Designing a nanobody against a nuclear transport factor 2 family protein

Our target is a nuclear transport factor 2 family protein from Bacteroidota.

Target sequence: METQVKNQEVESFNEYTAIAEALQPYLDAARTGNGSGMRSVWFDHAHIVGSLDGNFINVDAQAFANFIDEVGGSPNVQARIVSIDYAGRAASARVEFLDWGGVRYTDFFVLYKQDGQWKISGKVYDSHDRN

Starting nanobody, numbered sequentially along the chain: EVQLVESGGGLVRAGGSLRLSCAASLRSSSGYILLAGWFRQDPGKEREFVAAIFLEDGTTSYPDSVKGRFTISKDNARNAVYLQMNNLKPEDTAVYYCAVLLASYTGSSVQYYWGQGTQVTVSS

Co-folded model of the target and the binder:
Amino acid sequence: METQVKNQEVESFNEYTAIAEALQPYLDAARTGNGSGMRSVWFDHAHIVGSLDGNFINVDAQAFANFIDEVGGSPNVQARIVSIDYAGRAASARVEFLDWGGVRYTDFFVLYKQDGQWKISGKVYDSHDRN
Amino acid sequence: EVQLVESGGGLVRAGGSLRLSCAASLRSSSGYILLAGWFRQDPGKEREFVAAIFLEDGTTSYPDSVKGRFTISKDNARNAVYLQMNNLKPEDTAVYYCAVLLASYTGSSVQYYWGQGTQVTVSS
Repeated sequence: METQVKNQEVESFNEYTAIAEALQPYLDAARTGNGSGMRSVWFDHAHIVGSLDGNFINVDAQAFANFIDEVGGSPNVQARIVSIDYAGRAASARVEFLDWGGVRYTDFFVLYKQDGQWKISGKVYDSHDRN
Repeated sequence: EVQLVESGGGLVRAGGSLRLSCAASLRSSSGYILLAGWFRQDPGKEREFVAAIFLEDGTTSYPDSVKGRFTISKDNARNAVYLQMNNLKPEDTAVYYCAVLLASYTGSSVQYYWGQGTQVTVSS
């Protein structure tokens, strides 16, 4: 047996915690503008699709990290993890942002647990009223 | 950071019911409770997950051992979480702990906080 499946049904609270912890470097990068510092929480193949100011955004995780480094942080941003759902090694999460560069976002993440570590495989988002 | 106050434990006969309460007080406006839950532990045994609830959307989770008998709920106005325990069995005897996962709006970290525990004893 190459990989042991953890008993996650009994330890649901711990898995929710691990997924929330995996998201923290991304949430920090919104505040600090440290895109390169959050890069490792994404898979190499990870991709971001969404919209901002009527523009369709379709970039890989490295391009997104570079963009965050370039535009800088939003010191007053607030992020709220609204929900986390998981089954085995697969998960999703929804995060609401206020005042990220003056914009409100809704982010949907998908994550996978590889070698005991949750990492982001993709993000789909939309932007809303400026705030 | 967070103060947790549990109440509602006691002695009950098998088949009976109890309702546990956990009141949470946050010291800072920069944090929020993402997840709240209940755990239980007998002396000399590992702590067992009992119930969890997401405070934002009310989604709940239970292990098979209590599903259908226990219900977790929240009261956002009181910043409180409850565990309704019905059809209690002697095997439910344990110290019950409230726990919360505190997150930050600024995204710096998540942290567990635990209550002191309340004893539940189910007699035959």

Every structure and outcome here is a computational prediction, untested by experiment.

We begin with D to V at position 57 in the binder's CDR2, where the aspartate only grazes the target's V82 and S83. Introduced into the binder, this substitution improves the predicted affinity. The valine settles against V82, although the binder's V110 loses touch with the target's Q24. An uncharged side chain probably suits this greasy spot better than a carboxylate. This design becomes the current lead.

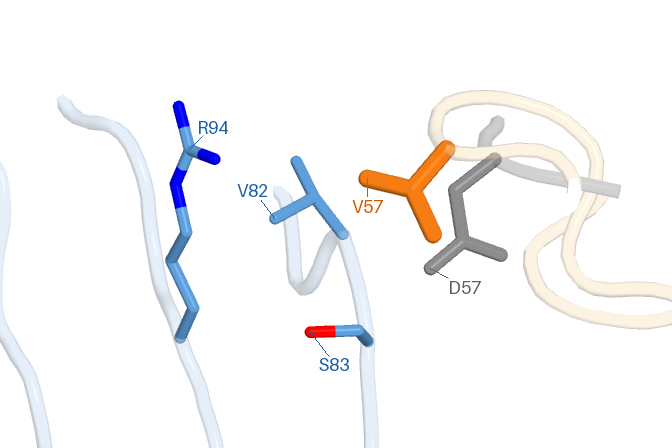
D to V at position 57, with the old side chain in gray, the new one in orange and the target's V82, S83 and R94 in blue. In every panel, a dashed line is a polar contact in that particular model; only those that persist from model to model count as bonds in the text.

Next come V to T at position 57 and V to G at position 110, in CDR3. The first valine rests on the target's V82, the second on its T17, A20 and E21. The pair likely makes a far looser binder than the current lead. No reliable complex emerges. Glycine removes a side chain and loosens the loop, which may matter, but we cannot separate the two substitutions.

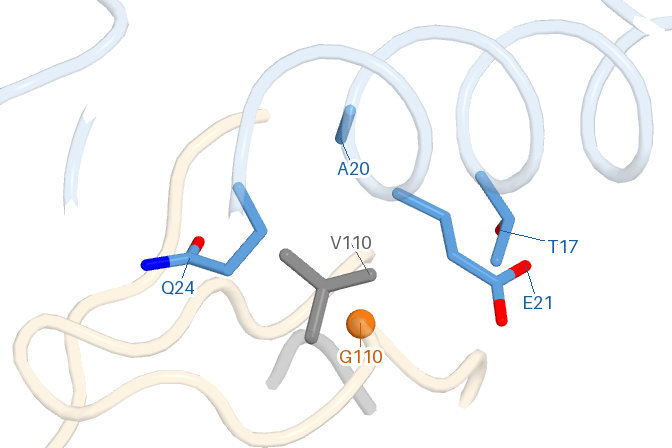
V to G at position 110, with the target's T17, A20, E21 and Q24.

Now we try Y to V at position 32, in CDR1, and G to N at position 107, in CDR3. The tyrosine lies against the target's R80 and hydrogen-bonds to the backbone of I81, while the glycine skims Q24 and D28. The predicted consequence is greatly weakened binding, with no trustworthy placement of the nanobody. Valine lacks tyrosine's ring and hydroxyl, and asparagine may crowd the loop; either could be responsible.

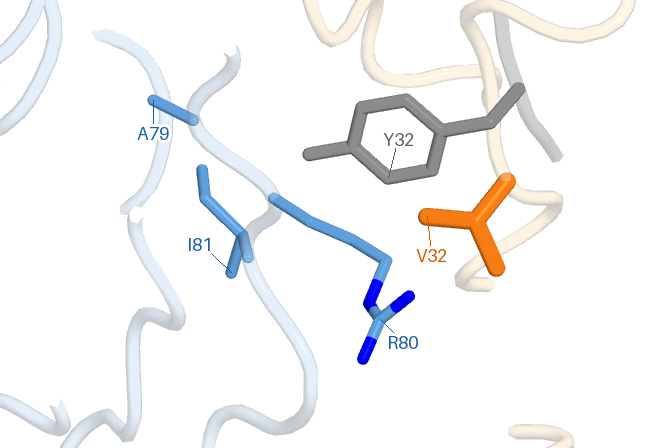
Y to V at position 32, with the target's A79, R80 and I81.

The next design has E to L at position 56, in CDR2, and G to L at position 107. The glutamate touches the target's V82 and forms a salt bridge with R80; the glycine sits lightly by Q24 and D28. With the current lead as the baseline, these substitutions sharply lower predicted affinity. The binding mode becomes uncertain. Leucine cannot form the salt bridge, though added bulk at 107 is just as plausible a cause.

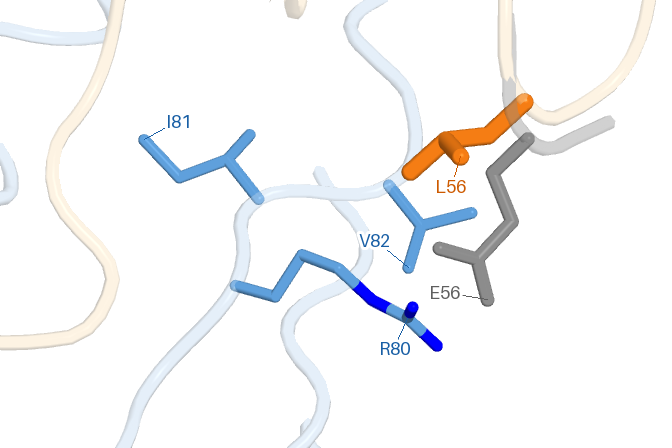
E to L at position 56, with the target's R80, I81 and V82.

Within CDR3, we take S to T at position 108 and Y to R at position 112. In the current lead, the serine just brushes the target's Q24 and D28, and the tyrosine its F13, N14 and T17. Together, the substitutions give a greatly improved predicted affinity. The backbone of T108 hydrogen-bonds to the target's Q24, while R112 lies against F13 and hydrogen-bonds to N14 and the backbone of S12. These bonds may outweigh contacts lost at binder positions 106 and 110, though the credit belongs to the pair. Both carry forward as the current lead.

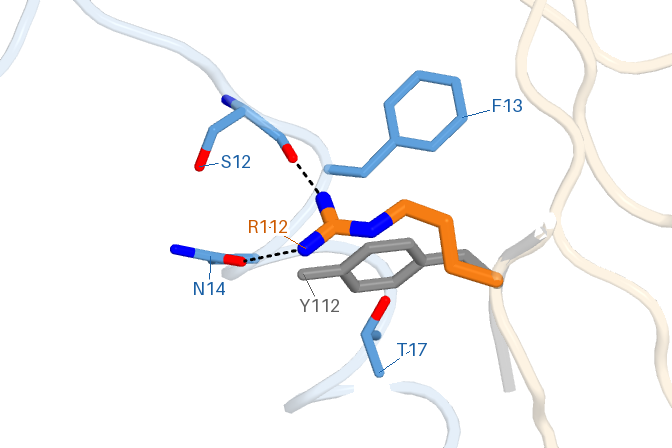
Y to R at position 112, with the target's S12, F13, N14 and T17.

Consider Y to K at position 32 with R to N at position 112. The tyrosine engages the target's R80 and I81, and the arginine its S12, F13 and N14. This likely makes a much looser binder than the current lead, and no dependable complex is found. Lysine puts a positive charge near the target's R80, and asparagine has a short reach, so both ends of the interface may suffer.

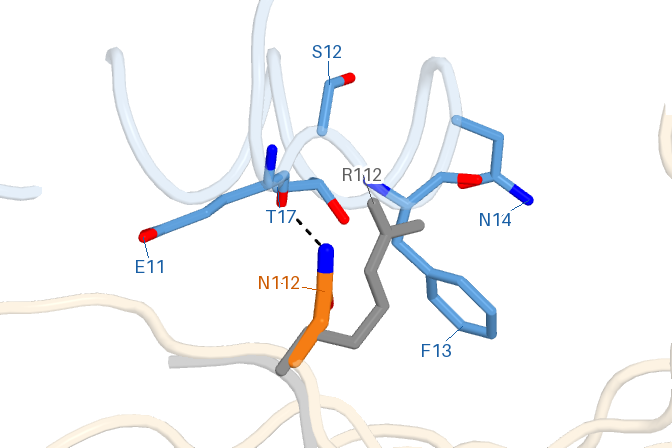
R to N at position 112, with the target's E11, S12, F13, N14 and T17.

Back in CDR2, we have F to L at position 54 and E to D at position 56. The phenylalanine covers the target's Y16, S83 and I84, and the glutamate pairs with R80 beside V82. The computed consequence is greatly strengthened binding. L54 keeps Y16 and I84, and D56 keeps the salt bridge and V82. The binder's F49, V57 and S61 gain contacts with the target's F13, S83 and S12, respectively, while CDR3 gives up some of its own. Perhaps the smaller side chains let CDR2 sit closer. This design, with both substitutions, is now the current lead.

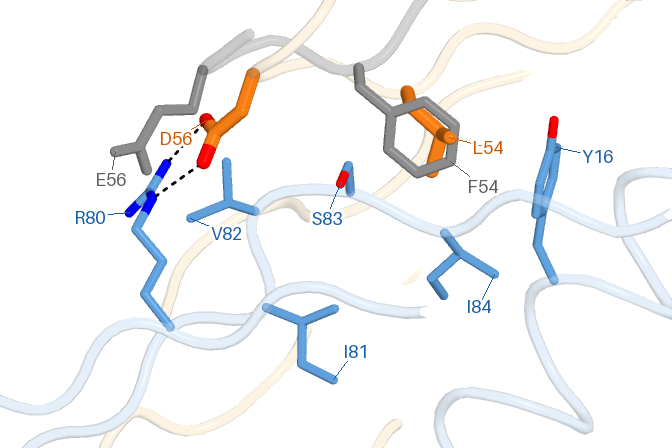
F to L at position 54 and E to D at position 56, with the target's Y16 and R80 through I84.

Here is a single substitution, Y to I at position 32, where the tyrosine meets the target's R80 and the backbone of I81. Measured against the current lead, it steeply lowers predicted affinity, leaving no credible binding mode. This time we can assign the loss to position 32. Hydrophobic bulk alone seems insufficient, and the failed valine and lysine designs also fit a need for tyrosine's ring, its hydroxyl or both.

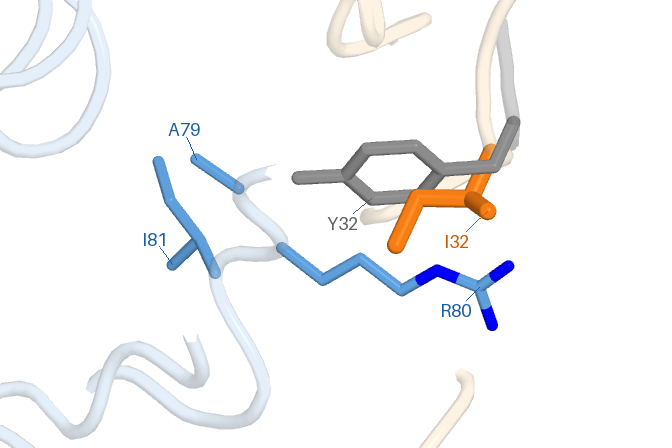
Y to I at position 32, with the target's A79, R80 and I81.

We turn to G to R at position 37, in CDR1, and G to R at position 107. The first glycine scarcely meets the target's F13, and the second skims Q24, L27 and D28. Introduced together, the arginines severely compromise predicted affinity. The nanobody cannot be placed with confidence. Light contact does not guarantee spare room, and either long, charged side chain might disturb the fold or the fit.

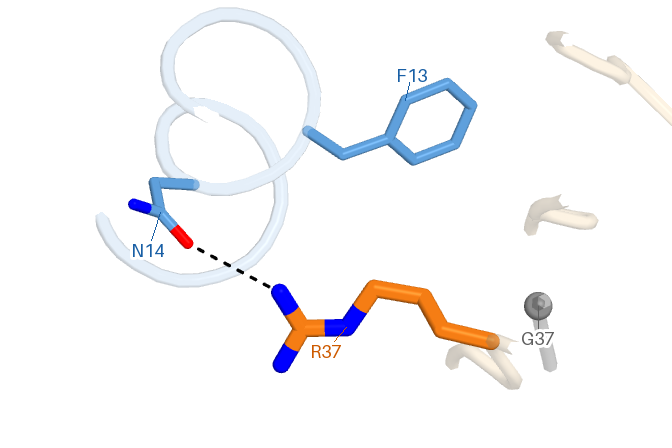
G to R at position 37, with the target's F13 and N14.

Then we have A to L at position 36, in CDR1, and G to F at position 107. The alanine grazes the target's F13, and the glycine its Q24, L27 and D28. The pair likely makes a looser binder than the current lead. L36 still hardly reaches F13, whereas F107 nestles among the target's L27, D28, Q78, A79 and F97. However, the binder's F49, T106 and V110 each lose contact with a target residue. Accommodating the extra bulk may cost more than it returns.

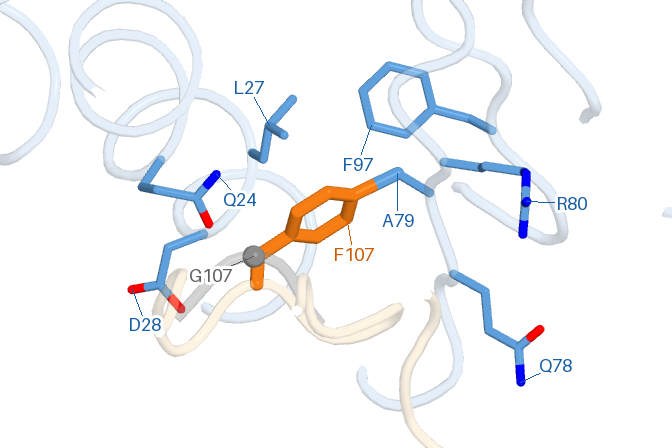
G to F at position 107, with the target's Q24, L27, D28, Q78, A79, R80 and F97.

Take L to I at position 54 and T to R at position 106, in CDR3. The leucine rests on the target's Y16 and I84, and the threonine on R31. The predicted consequence is essentially preserved binding. I54 keeps the same partners, and R106 stays against R31 while adding hydrogen bonds involving R31 and the backbone of P75. The contacts do not explain why these additions bring no gain. We keep the current lead.

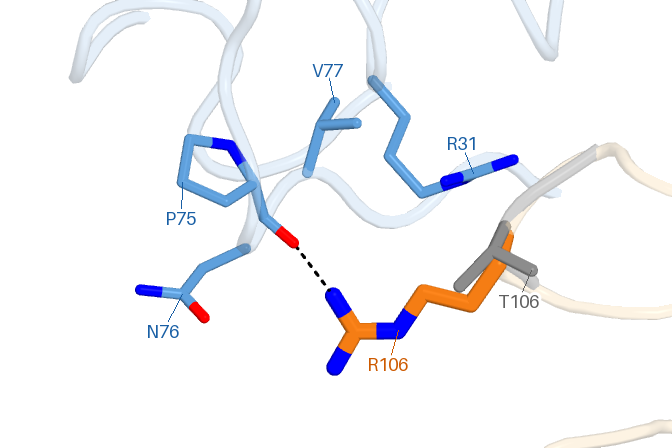
T to R at position 106, with the target's R31, P75, N76 and V77.

Our next design combines L to Y at position 35, in CDR1, with V to N at position 110. The leucine lies against the target's F13 and Y16, and the valine against E21 and Q24. Relative to the current lead, this strongly lowers predicted affinity. Y35 keeps Y16 and hydrogen-bonds to T17, and N110 hydrogen-bonds to E21 and Q24. But the target's F13 loses both position 35 and the binder's A52, and contacts with its E11 and V82 disappear. The new hydrogen bonds apparently cannot repay the lost packing.

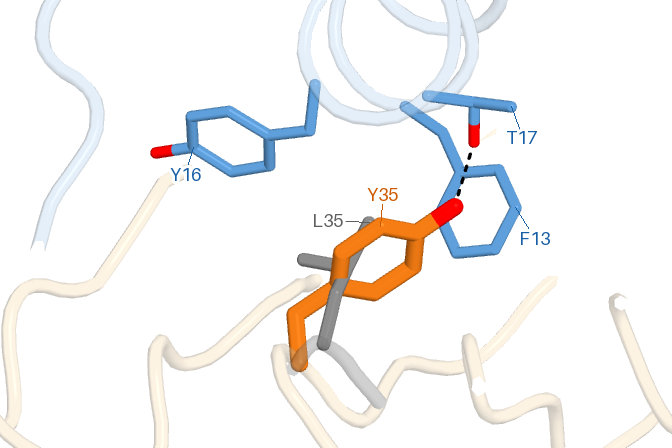
L to Y at position 35, with the target's F13, Y16 and T17.

Now come L to D at position 54 and S to P at position 61, both in CDR2. The leucine touches the target's Y16 and I84, and the serine hydrogen-bonds to S12. These substitutions leave predicted affinity badly compromised. D54 hydrogen-bonds to Y16 but leaves I84, P61 loses the bond to S12, and contacts shift elsewhere. A charge is probably unwelcome where phenylalanine, leucine and isoleucine all fit, though the proline may share the blame.

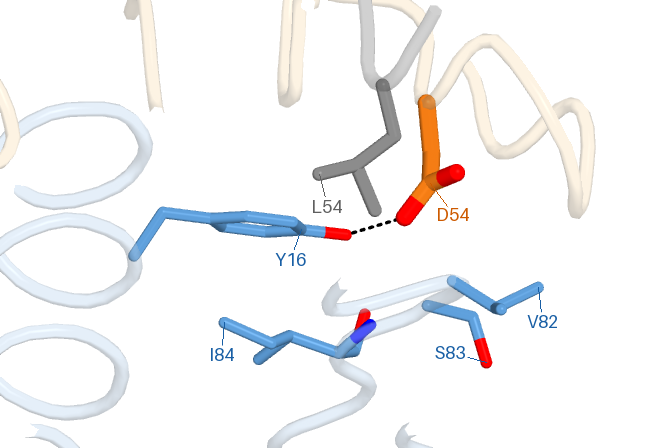
L to D at position 54, with the target's Y16, V82, S83 and I84.

We move to D to V at position 56 and T to W at position 106. The aspartate bridges to the target's R80 and touches V82; the threonine leans on R31. The result is likely a looser binder than the current lead. W106 keeps R31 and adds hydrogen bonds involving R31 and the backbone of V77. V56 retains V82, but the salt bridge goes, as does the hydrogen bond from the binder's Y105 to R80. Losing hold of R80 is a plausible cause, consistent with the earlier leucine at 56.

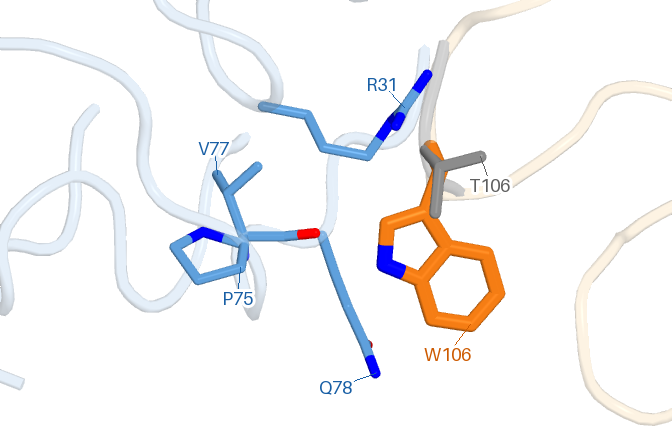
T to W at position 106, with the target's R31, P75, V77 and Q78.

In CDR3, we try S to Q at position 104 and V to T at position 110. The serine only brushes the target's A79, while the valine contacts E21 and Q24. The modelled consequence is binding preserved at about the same level. Q104 remains peripheral, and T110 keeps Q24 and hydrogen-bonds to E21, while the binder's S109 loses its backbone bond to Q24. Threonine's valine-like shape probably makes this an even trade, and the current lead stands.

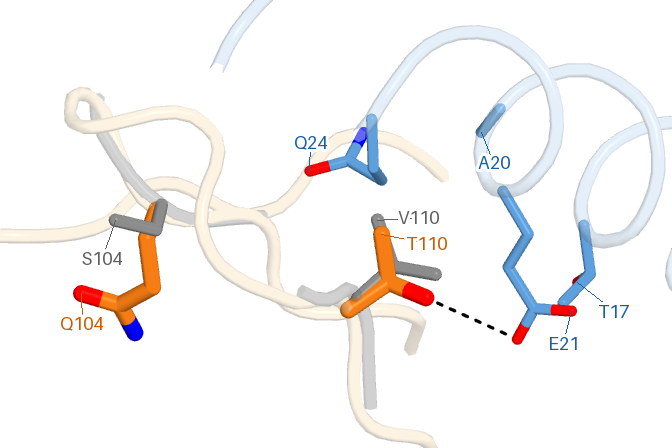
V to T at position 110 and S to Q at position 104, with the target's T17, A20, E21 and Q24.

Next we pair V to T at position 57 with T to S at position 108. The valine touches the target's V82 and S83, and the threonine now only skims Q24, D28 and R31. Against the current lead, which we retain, this keeps predicted affinity near baseline. T57 holds only S83, S108 stays marginal, and the binder's L54 slips off I84. Threonine at 57 thus seems tolerable, which points toward glycine at 110 as the earlier problem, albeit in a different background.

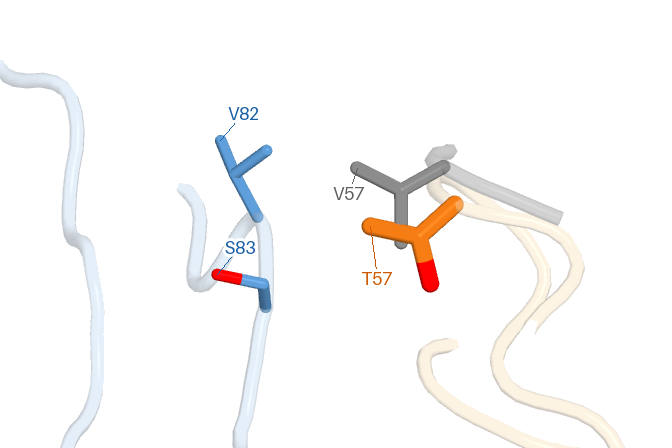
V to T at position 57, with the target's V82 and S83.

Now take V to I at position 110, where the valine rests on the target's E21 and Q24. Introduced alone, it gives a predicted affinity that is roughly conserved. Isoleucine also reaches A20, but the binder's S109 loses its backbone bond to Q24. The two effects may cancel, and the current lead is unchanged.

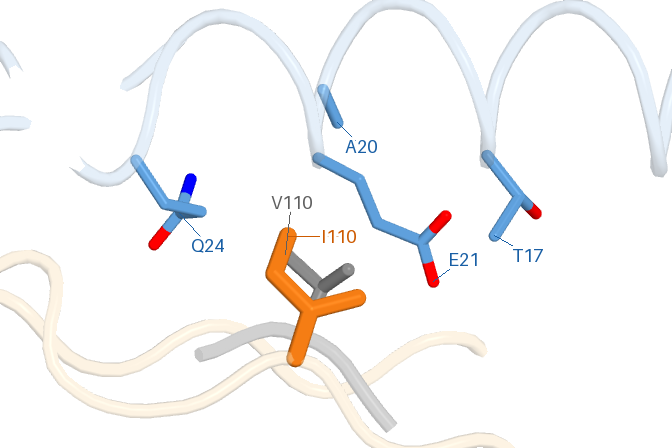
V to I at position 110, with the target's T17, A20, E21 and Q24.

We also have R to Q at position 112, where the arginine lies against the target's F13 and hydrogen-bonds to N14. This likely makes the binder neither appreciably tighter nor looser than the current lead. Glutamine keeps both interactions and adds packing and hydrogen bonding with T17. Positive charge therefore seems dispensable, and a long, flexible, polar side chain may be enough.

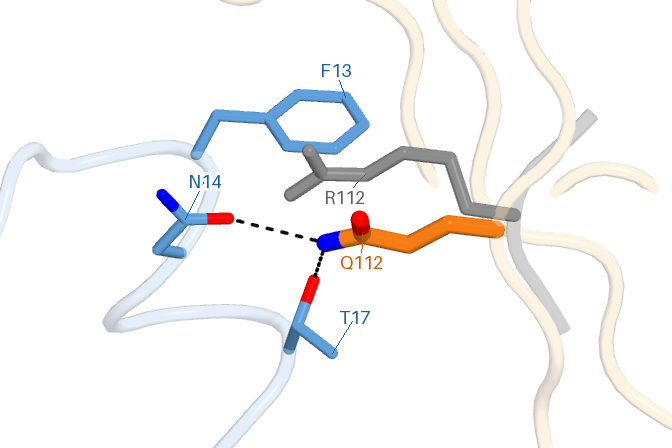
R to Q at position 112, with the target's F13, N14 and T17.

The best design overall is the current lead, with F to L at position 54, E to D at position 56, D to V at position 57, S to T at position 108 and Y to R at position 112. It has a confidently modelled interface and is predicted to bind far better than the starting nanobody.

Final sequence: EVQLVESGGGLVRAGGSLRLSCAASLRSSSGYILLAGWFRQDPGKEREFVAAILLDVGTTSYPDSVKGRFTISKDNARNAVYLQMNNLKPEDTAVYYCAVLLASYTGTSVQRYWGQGTQVTVSS

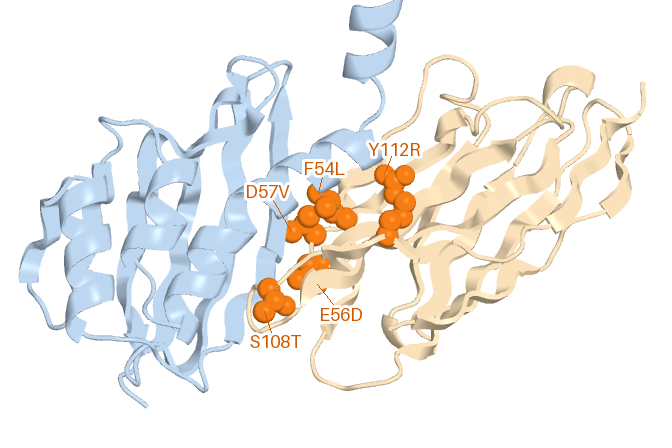
The final complex, with the target in pale blue, the binder in pale orange and the side chains that differ from the start as orange spheres.

So what do the predictions favor against this target? They favor hydrophobic cover for the target's F13 and Y16, supplied by the binder's L35, F39, F49 and A52, with leucine or isoleucine at 54 bridging Y16 and I84. Along the target's strand from Q78 to S83, they favor tyrosine at binder position 32, an acid at 56 facing R80, and valine or threonine at 57. The binder's Y105 also holds this strand, though it is never varied.

On the target's helix, they favor valine, isoleucine or threonine at binder position 110, against E21 and Q24, and arginine or glutamine at 112, beside F13 and N14. Binder positions 104, 106 and 108 appear more forgiving.

The clearest thing to avoid is replacing the binder's Y32. The predictions also discourage removing the acid at 56, putting a charge at 54, enlarging the glycine at 107 and trading packing around the target's F13 for hydrogen bonds, although each of those warnings rests on paired substitutions.